Mutations in a nanobody directed at a GntR family transcriptional regulator

The target was a GntR family transcriptional regulator, represented by this sequence: MNRDQFFFHDLSHFPIVTAKHGGAPDGYSASWIREMEMLVNNPQPFVLVVPDMRQEAGHEDRKAMVEWQTTNMPRLRARCRAFIAVERDAEALEKIRKRAEKMARAFDMPFLAVASATEAMQCAREVLGQAGPGGFNLS

The starting nanobody, numbered sequentially like the target, was: QVQLQESGGGLVQAGGSLRLSCAVSGINFKFALLYWYRQAPGKQRELVAIIDFGGKTEYADSAKGRFTISRDNTKNTVYLQMDNLKPEDTAVYYCNALQGFFEYWGQGTQVTVSS

Computed backbone of the complex, before any changes:
């Protein structure tokens, strides 16, 4: 998997993949989908961290991304160990946690929300079995 | 641009029935997660029913056996059939849709069940 082909995902801490947010031009979803295709085609499991859920993607891009996610749910479930959203505002965090519970039920995979980037990275390591000495304990 | 409009509320005698509708526009309805919530006076908003994009349903304990959620993807409409209504079902009922992590709410429709 060529990490230089990722513009909307930061793979510097792979298998922890961090979504980049900043400028979502019209047509953003096509590039996002190509990158997700590369991630789910790679045999190594990953965790996706989203540090800011307030993305301003256009209406058609949102629809395209949701269609891809829903259509490719089995592929996501096989490779993505968790989706972790970061929201620093306590009231907004509670709302995002409820959405995460809804998504987790629908996708049958973990969707989580945490209060900081530090918590997100720690949570991602735990999900990947990297939290402590003695190696990975993935079942 | 996203609109959720509930209808079908009203006053009904205990033991009666109502069918709520929520017309949805501005999202990819086929791939949305759809919900009914309700909020009684002085209480927190609570989940009533869920229908996912594959048609799988779930219900709160208070609704099981009496309420049925359904969706019509050709009309972009989600329904809540409420049977054997009780005074404690009196609330404003809200339609809710989730398209990915983007959440949308209707304005609500009042249901009043008299004893």

All structures, and all gains, losses or ties in binding, were computed rather than measured.

The first trial combined F101G and Y104F in the nanobody's CDR3. F101 lay among target residues including M53, F83, M103 and F111, while Y104 hydrogen bonded to target R62. The variant was predicted to be a far worse binder than its parent, the starting design, and could not be placed reliably on the target. Glycine probably left a hydrophobic pocket empty, although the loss of the Y104 hydroxyl may also have mattered.

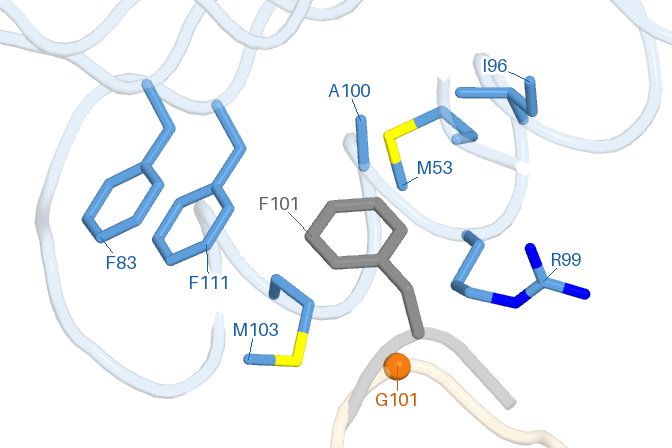
F101G near target M53, F83, M103 and F111, with the old side chain gray, the new orange and target residues blue. The close-ups each come from a single predicted structure, whose polar contacts are dashed; some don't hold up in repeat predictions, and the text doesn't count them.

The second trial paired F53V with Q99R. In CDR2, F53 touched target T70, M73, A106 and F107; in CDR3, Q99 rested on target V66. The computed call was that binding fell sharply. No dependable complex emerged, but valine may have been too short to replace the ring, or arginine unwelcome near the target's many basic residues.

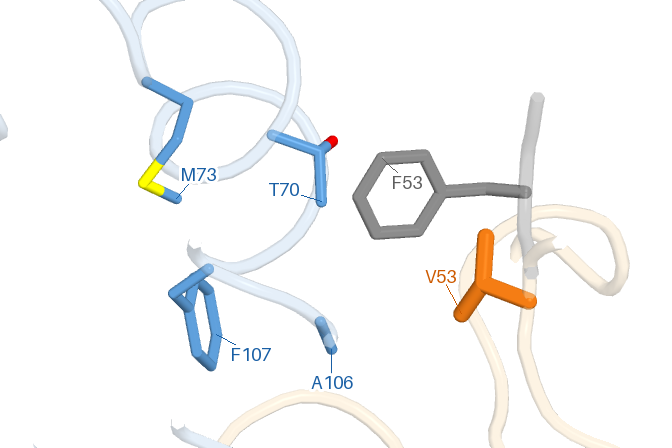
F53V beside target T70, M73, A106 and F107.

The third trial introduced L33N, Q99D and F101W. L33, in CDR1, contacted target A106, Q99 met target V66, and F101 occupied the hydrophobic pocket. In the model, this mutant looked like an improvement, and it became the parent. N33 only grazed A106, D99 stayed on V66, and W101 lay against target M53, A100, M103 and F111, retaining a backbone hydrogen bond to target R99. Elsewhere, binder F31 and F102 gained contacts while N28 and F53 lost some. The larger indole may have filled the pocket better, but its effect was not isolated.

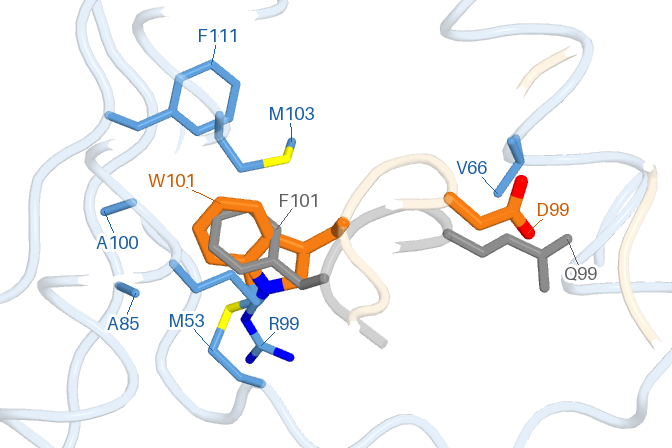
F101W and Q99D with target M53, V66, M103 and F111.

The fourth trial made I50E and F53T in CDR2, along with D99M. The original residues touched target R105, T70 and V66, respectively. These mutations seemed to diminish predicted affinity. E50 formed a salt bridge with R105 and M99 remained on V66, but T53 found no lasting partner. Losing the aromatic ring may have cost more than the exposed charge pair returned.

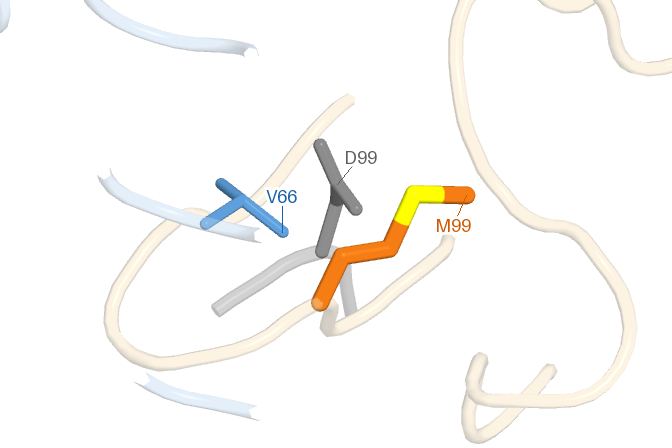
D99M beside target V66.

The fifth trial altered CDR3 with F102E and Y104I. F102 leaned on target Q55, R62 and V66, whereas Y104 only brushed R62 in this parent. In silico, the pair lowered affinity for the target. E102 scarcely reached R62, and I104 made no persistent contact. A broad ring apparently suited this surface better than a carboxylate, despite the nearby arginine, though Y104I may have shared the blame.

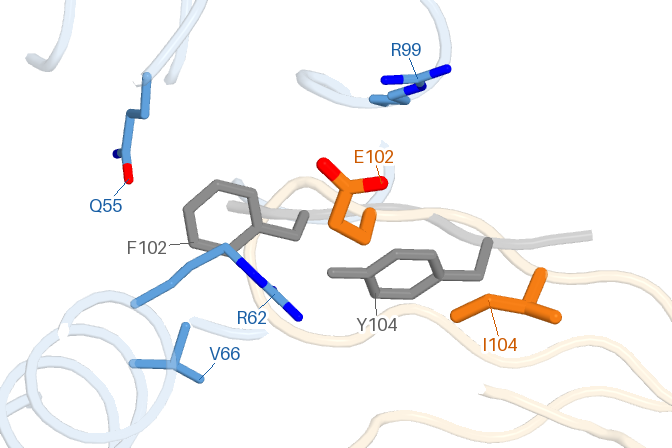
F102E and Y104I with target Q55, R62 and V66.

The sixth trial brought together I27L, Y35V and W101M. In CDR1, I27 lightly touched target H59 and K63, and Y35 skimmed target K102; W101 sat in the pocket. When binding was evaluated computationally, the combination hurt it badly, leaving no trustworthy placement. Methionine is hydrophobic but narrow and flexible, and plausibly made a poor substitute for the rigid indole. The CDR1 mutations could also have contributed.

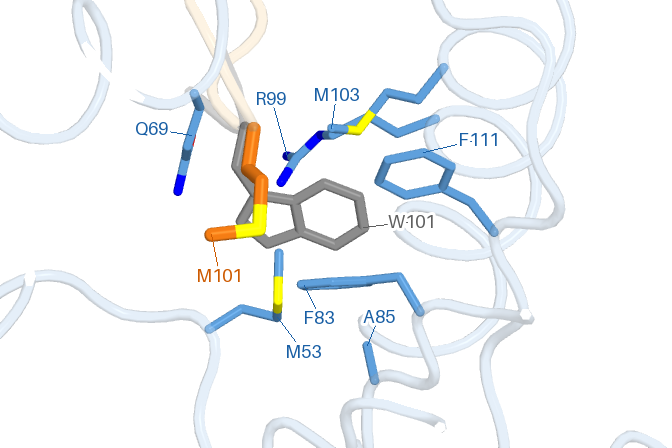
W101M among target M53, F83, M103 and F111.

The seventh trial combined F31Y, Y35V and W101Y. F31, in CDR1, lay along target E67, T70 and T71, with Y35 again near target K102 and W101 in the pocket. This variant was modelled as a much poorer binder than the parent, and its position on the target was uncertain. Burying a tyrosine hydroxyl may have been costly, but Y35V was shared with the preceding trial and could have explained both losses.

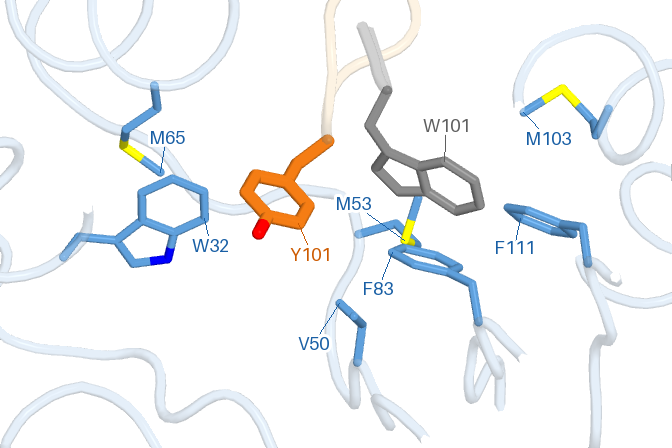
W101Y among target W32, M53, F83, M103 and F111.

The eighth trial tested F31V with G100M. F31 covered target E67, T70 and T71, while G100, in CDR3, made glancing contact with target V66, Q69, M103 and F107. The prediction was that binding went down. V31 lost T71, while M100 pressed against all of the glycine's neighbours and reached target M73 and F111. Binder W101, however, lost target M103. The methionine may have disturbed the tryptophan's fit, or the smaller valine may have given up useful packing.

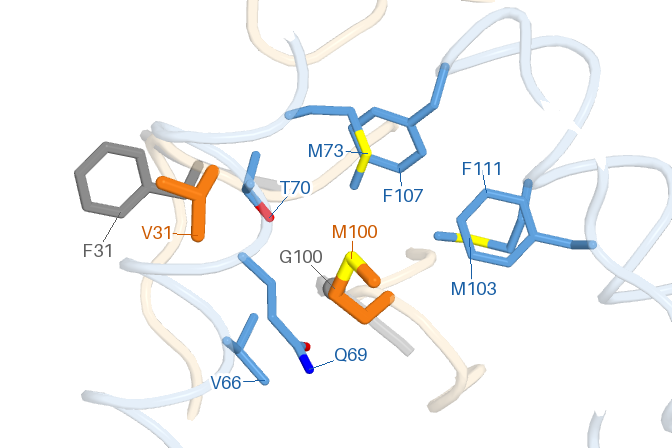
G100M and F31V with target V66, Q69, T70, M103 and F107.

The ninth trial comprised Y35F, F53M and E103P. Y35 bordered target K102, F53 rested on target T70, and E103, in CDR3, lay against target R99 and formed a salt bridge with K102. Computationally, the mutant looked like a long step backward, with no credible bound arrangement. Proline removed the charge and restricted the backbone, either of which could have been damaging, though its effect could not be separated from the others.

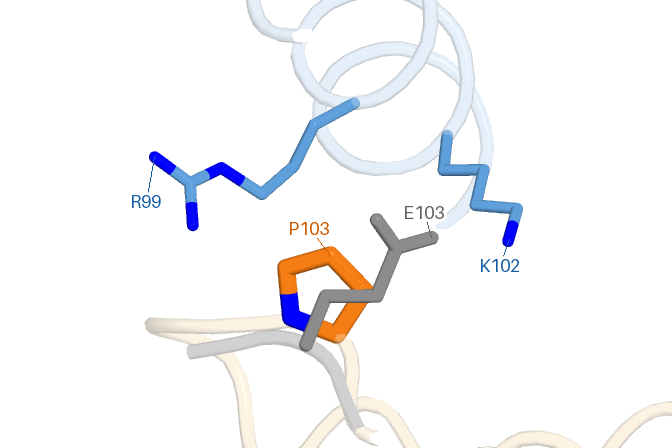
E103P, laid onto the parent's pose, beside target R99 and K102.

The tenth trial made F31S, N33V and N96Q. F31 contacted target E67, T70 and T71, N33 grazed target A106, and N96, in CDR3, hydrogen bonded to target K102. Together the mutations appeared to diminish modelled affinity greatly. V33 and Q96 preserved their predecessors' contacts, but S31 kept only T70. Lost hydrophobic coverage at binder position 31 was therefore the most visible candidate cause.

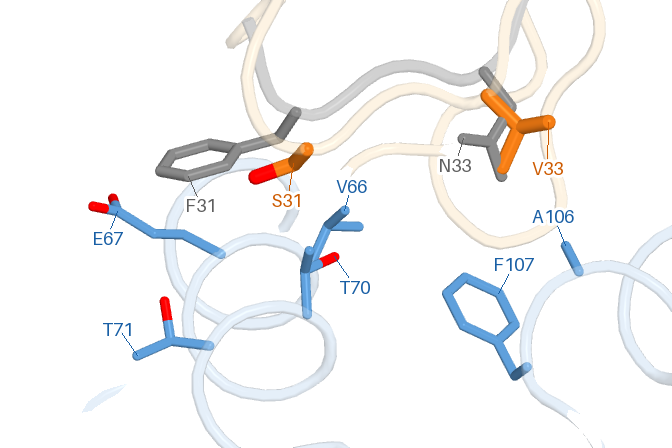
F31S and N33V with target E67, T70, T71 and A106.

The eleventh trial paired K30R with F53Y. K30, in CDR1, had no consistent contact with the target, and F53 met target T70. In silico, affinity was essentially unaltered, and the parent was retained. R30 remained unengaged and Y53 still rested on T70, suggesting that this site tolerated a hydroxyl when the ring was preserved.

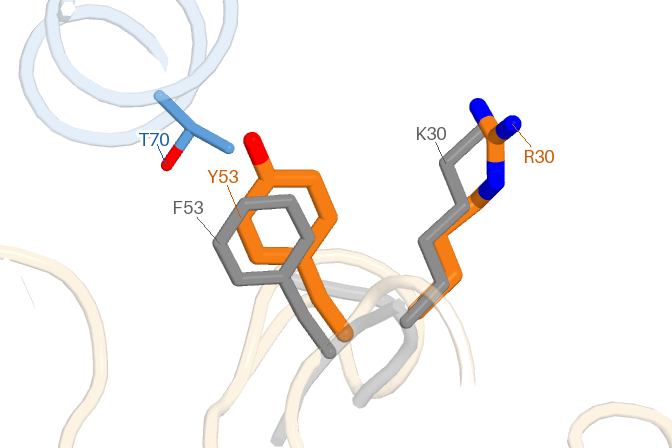
F53Y and K30R with target T70.

The twelfth trial introduced F31L and D99Y. F31 spanned target E67, T70 and T71, and D99 sat on target V66. On evaluation, the pair helped predicted binding, and this variant became the parent. L31 retained only E67, while Y99 lay on V66. An aromatic ring was probably a better neighbour for valine than a carboxylate, and leucine may have kept enough hydrophobic bulk, but neither mutation was tested alone.

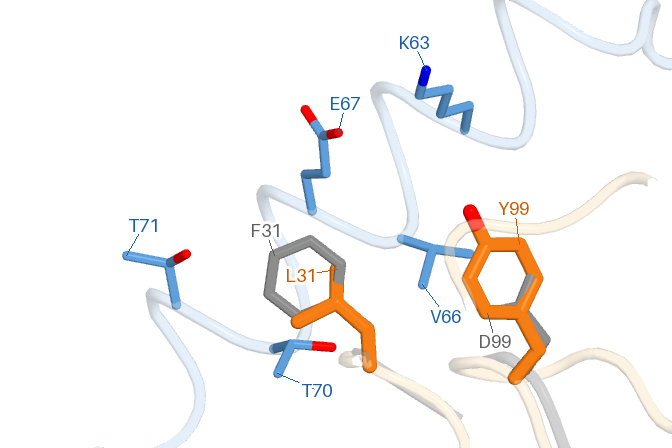
F31L and D99Y with target V66, E67, T70 and T71.

The thirteenth trial combined N28T with G100M. N28, in CDR1, skimmed target E67, and G100 lay loosely beside target V66, Q69 and F107. The variant was expected to be a far weaker binder than the parent. T28 just reached target K63, while M100 again made extensive contact, including with target M73, M103 and F111. These contacts did not explain the loss; perhaps the loop needed the small size or backbone freedom of glycine.

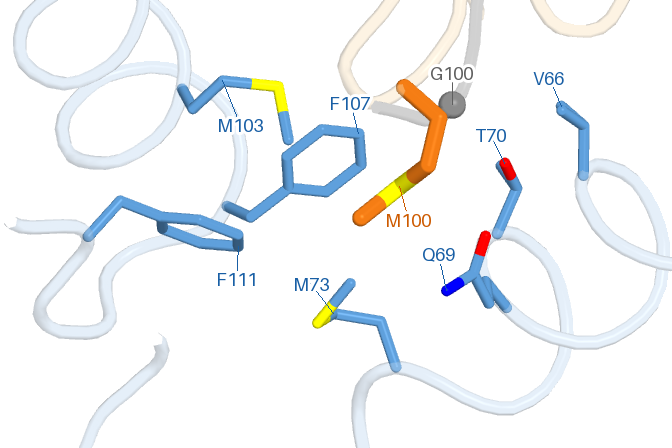
G100M among target V66, Q69, M73, M103 and F107.

The fourteenth trial joined F53Y to G100M. F53 touched target T70, and G100 brushed target V66, Q69 and F107. The calculation called binding steeply down. The nanobody shifted on the target, Y53 added target F107, and M100 made the same contacts as before. W101 exchanged target Q69 for target M53 and A85. Because F53Y had been tolerated in an earlier parent, methionine was the likelier cause.

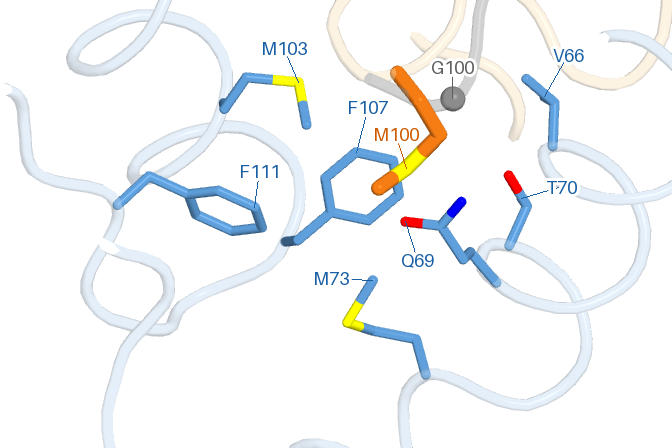
G100M with target Q69, T70, M73, F107 and F111.

The fifteenth trial made L31F and G100M. L31 rested on target E67, and G100 lay close to target V66, Q69 and F107. By prediction, this mutant looked like a major step backward. F31 recovered target T70 and T71, M100 settled against its earlier partners, and W101 again traded target Q69 for M53 and A85. Every variant carrying G100M had lost ground whatever accompanied it, which implicated methionine despite its added contacts.

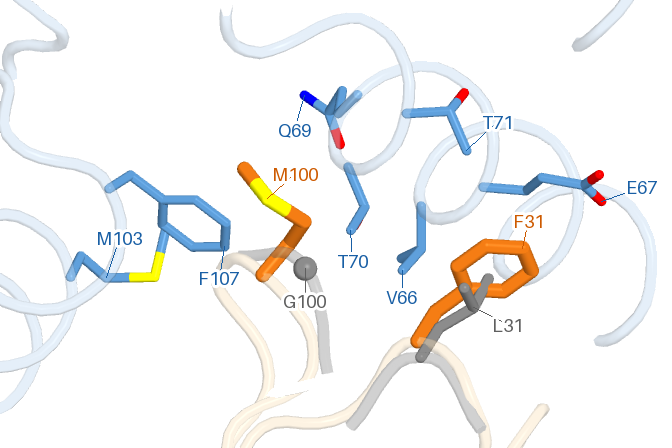
G100M and L31F with target V66, E67, Q69, T70 and T71.

The best design came from the twelfth trial and carried F31L, L33N, Q99Y and F101W relative to the start. It was predicted to bind far better than the starting nanobody, with moderate confidence in the modelled interface. Its sequence was: QVQLQESGGGLVQAGGSLRLSCAVSGINFKLANLYWYRQAPGKQRELVAIIDFGGKTEYADSAKGRFTISRDNTKNTVYLQMDNLKPEDTAVYYCNALYGWFEYWGQGTQVTVSS

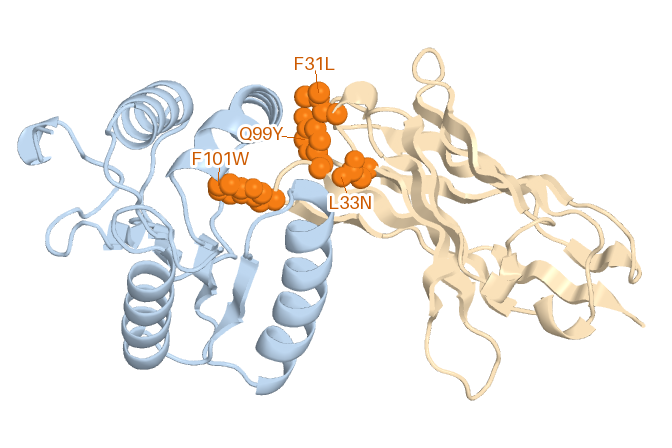
The final complex, with the target pale blue, the nanobody pale orange and side chains that differ from the start as orange spheres.

Overall, the predictions favored an interface carried by CDR3. At its centre was tryptophan at binder position 101, in a pocket lined by target W32, L48, Q69, L76, F83, M103, F107 and F111. Beside it, the preferred design kept glycine at 100, aromatic rings at 99 and 102 over target V66, and L98 against target K102 and M103. Polar side chains met the target's basic residues: binder Y37, N96 and E103 bonded to K102, binder E58 paired with R105, and binder Y104 hydrogen bonded to R62. In the other loops, the predictions favored leucine or phenylalanine at 31, tyrosine at 35 and an aromatic ring at 53.

The predictions disfavored variants that placed methionine at 100, reduced 31 to valine or serine, removed the rings at 35, 53, 101 or 102, or put proline at 103. Because mutations always came in groups, these preferences remained inferences, but added contacts alone were a poor guide to predicted binding.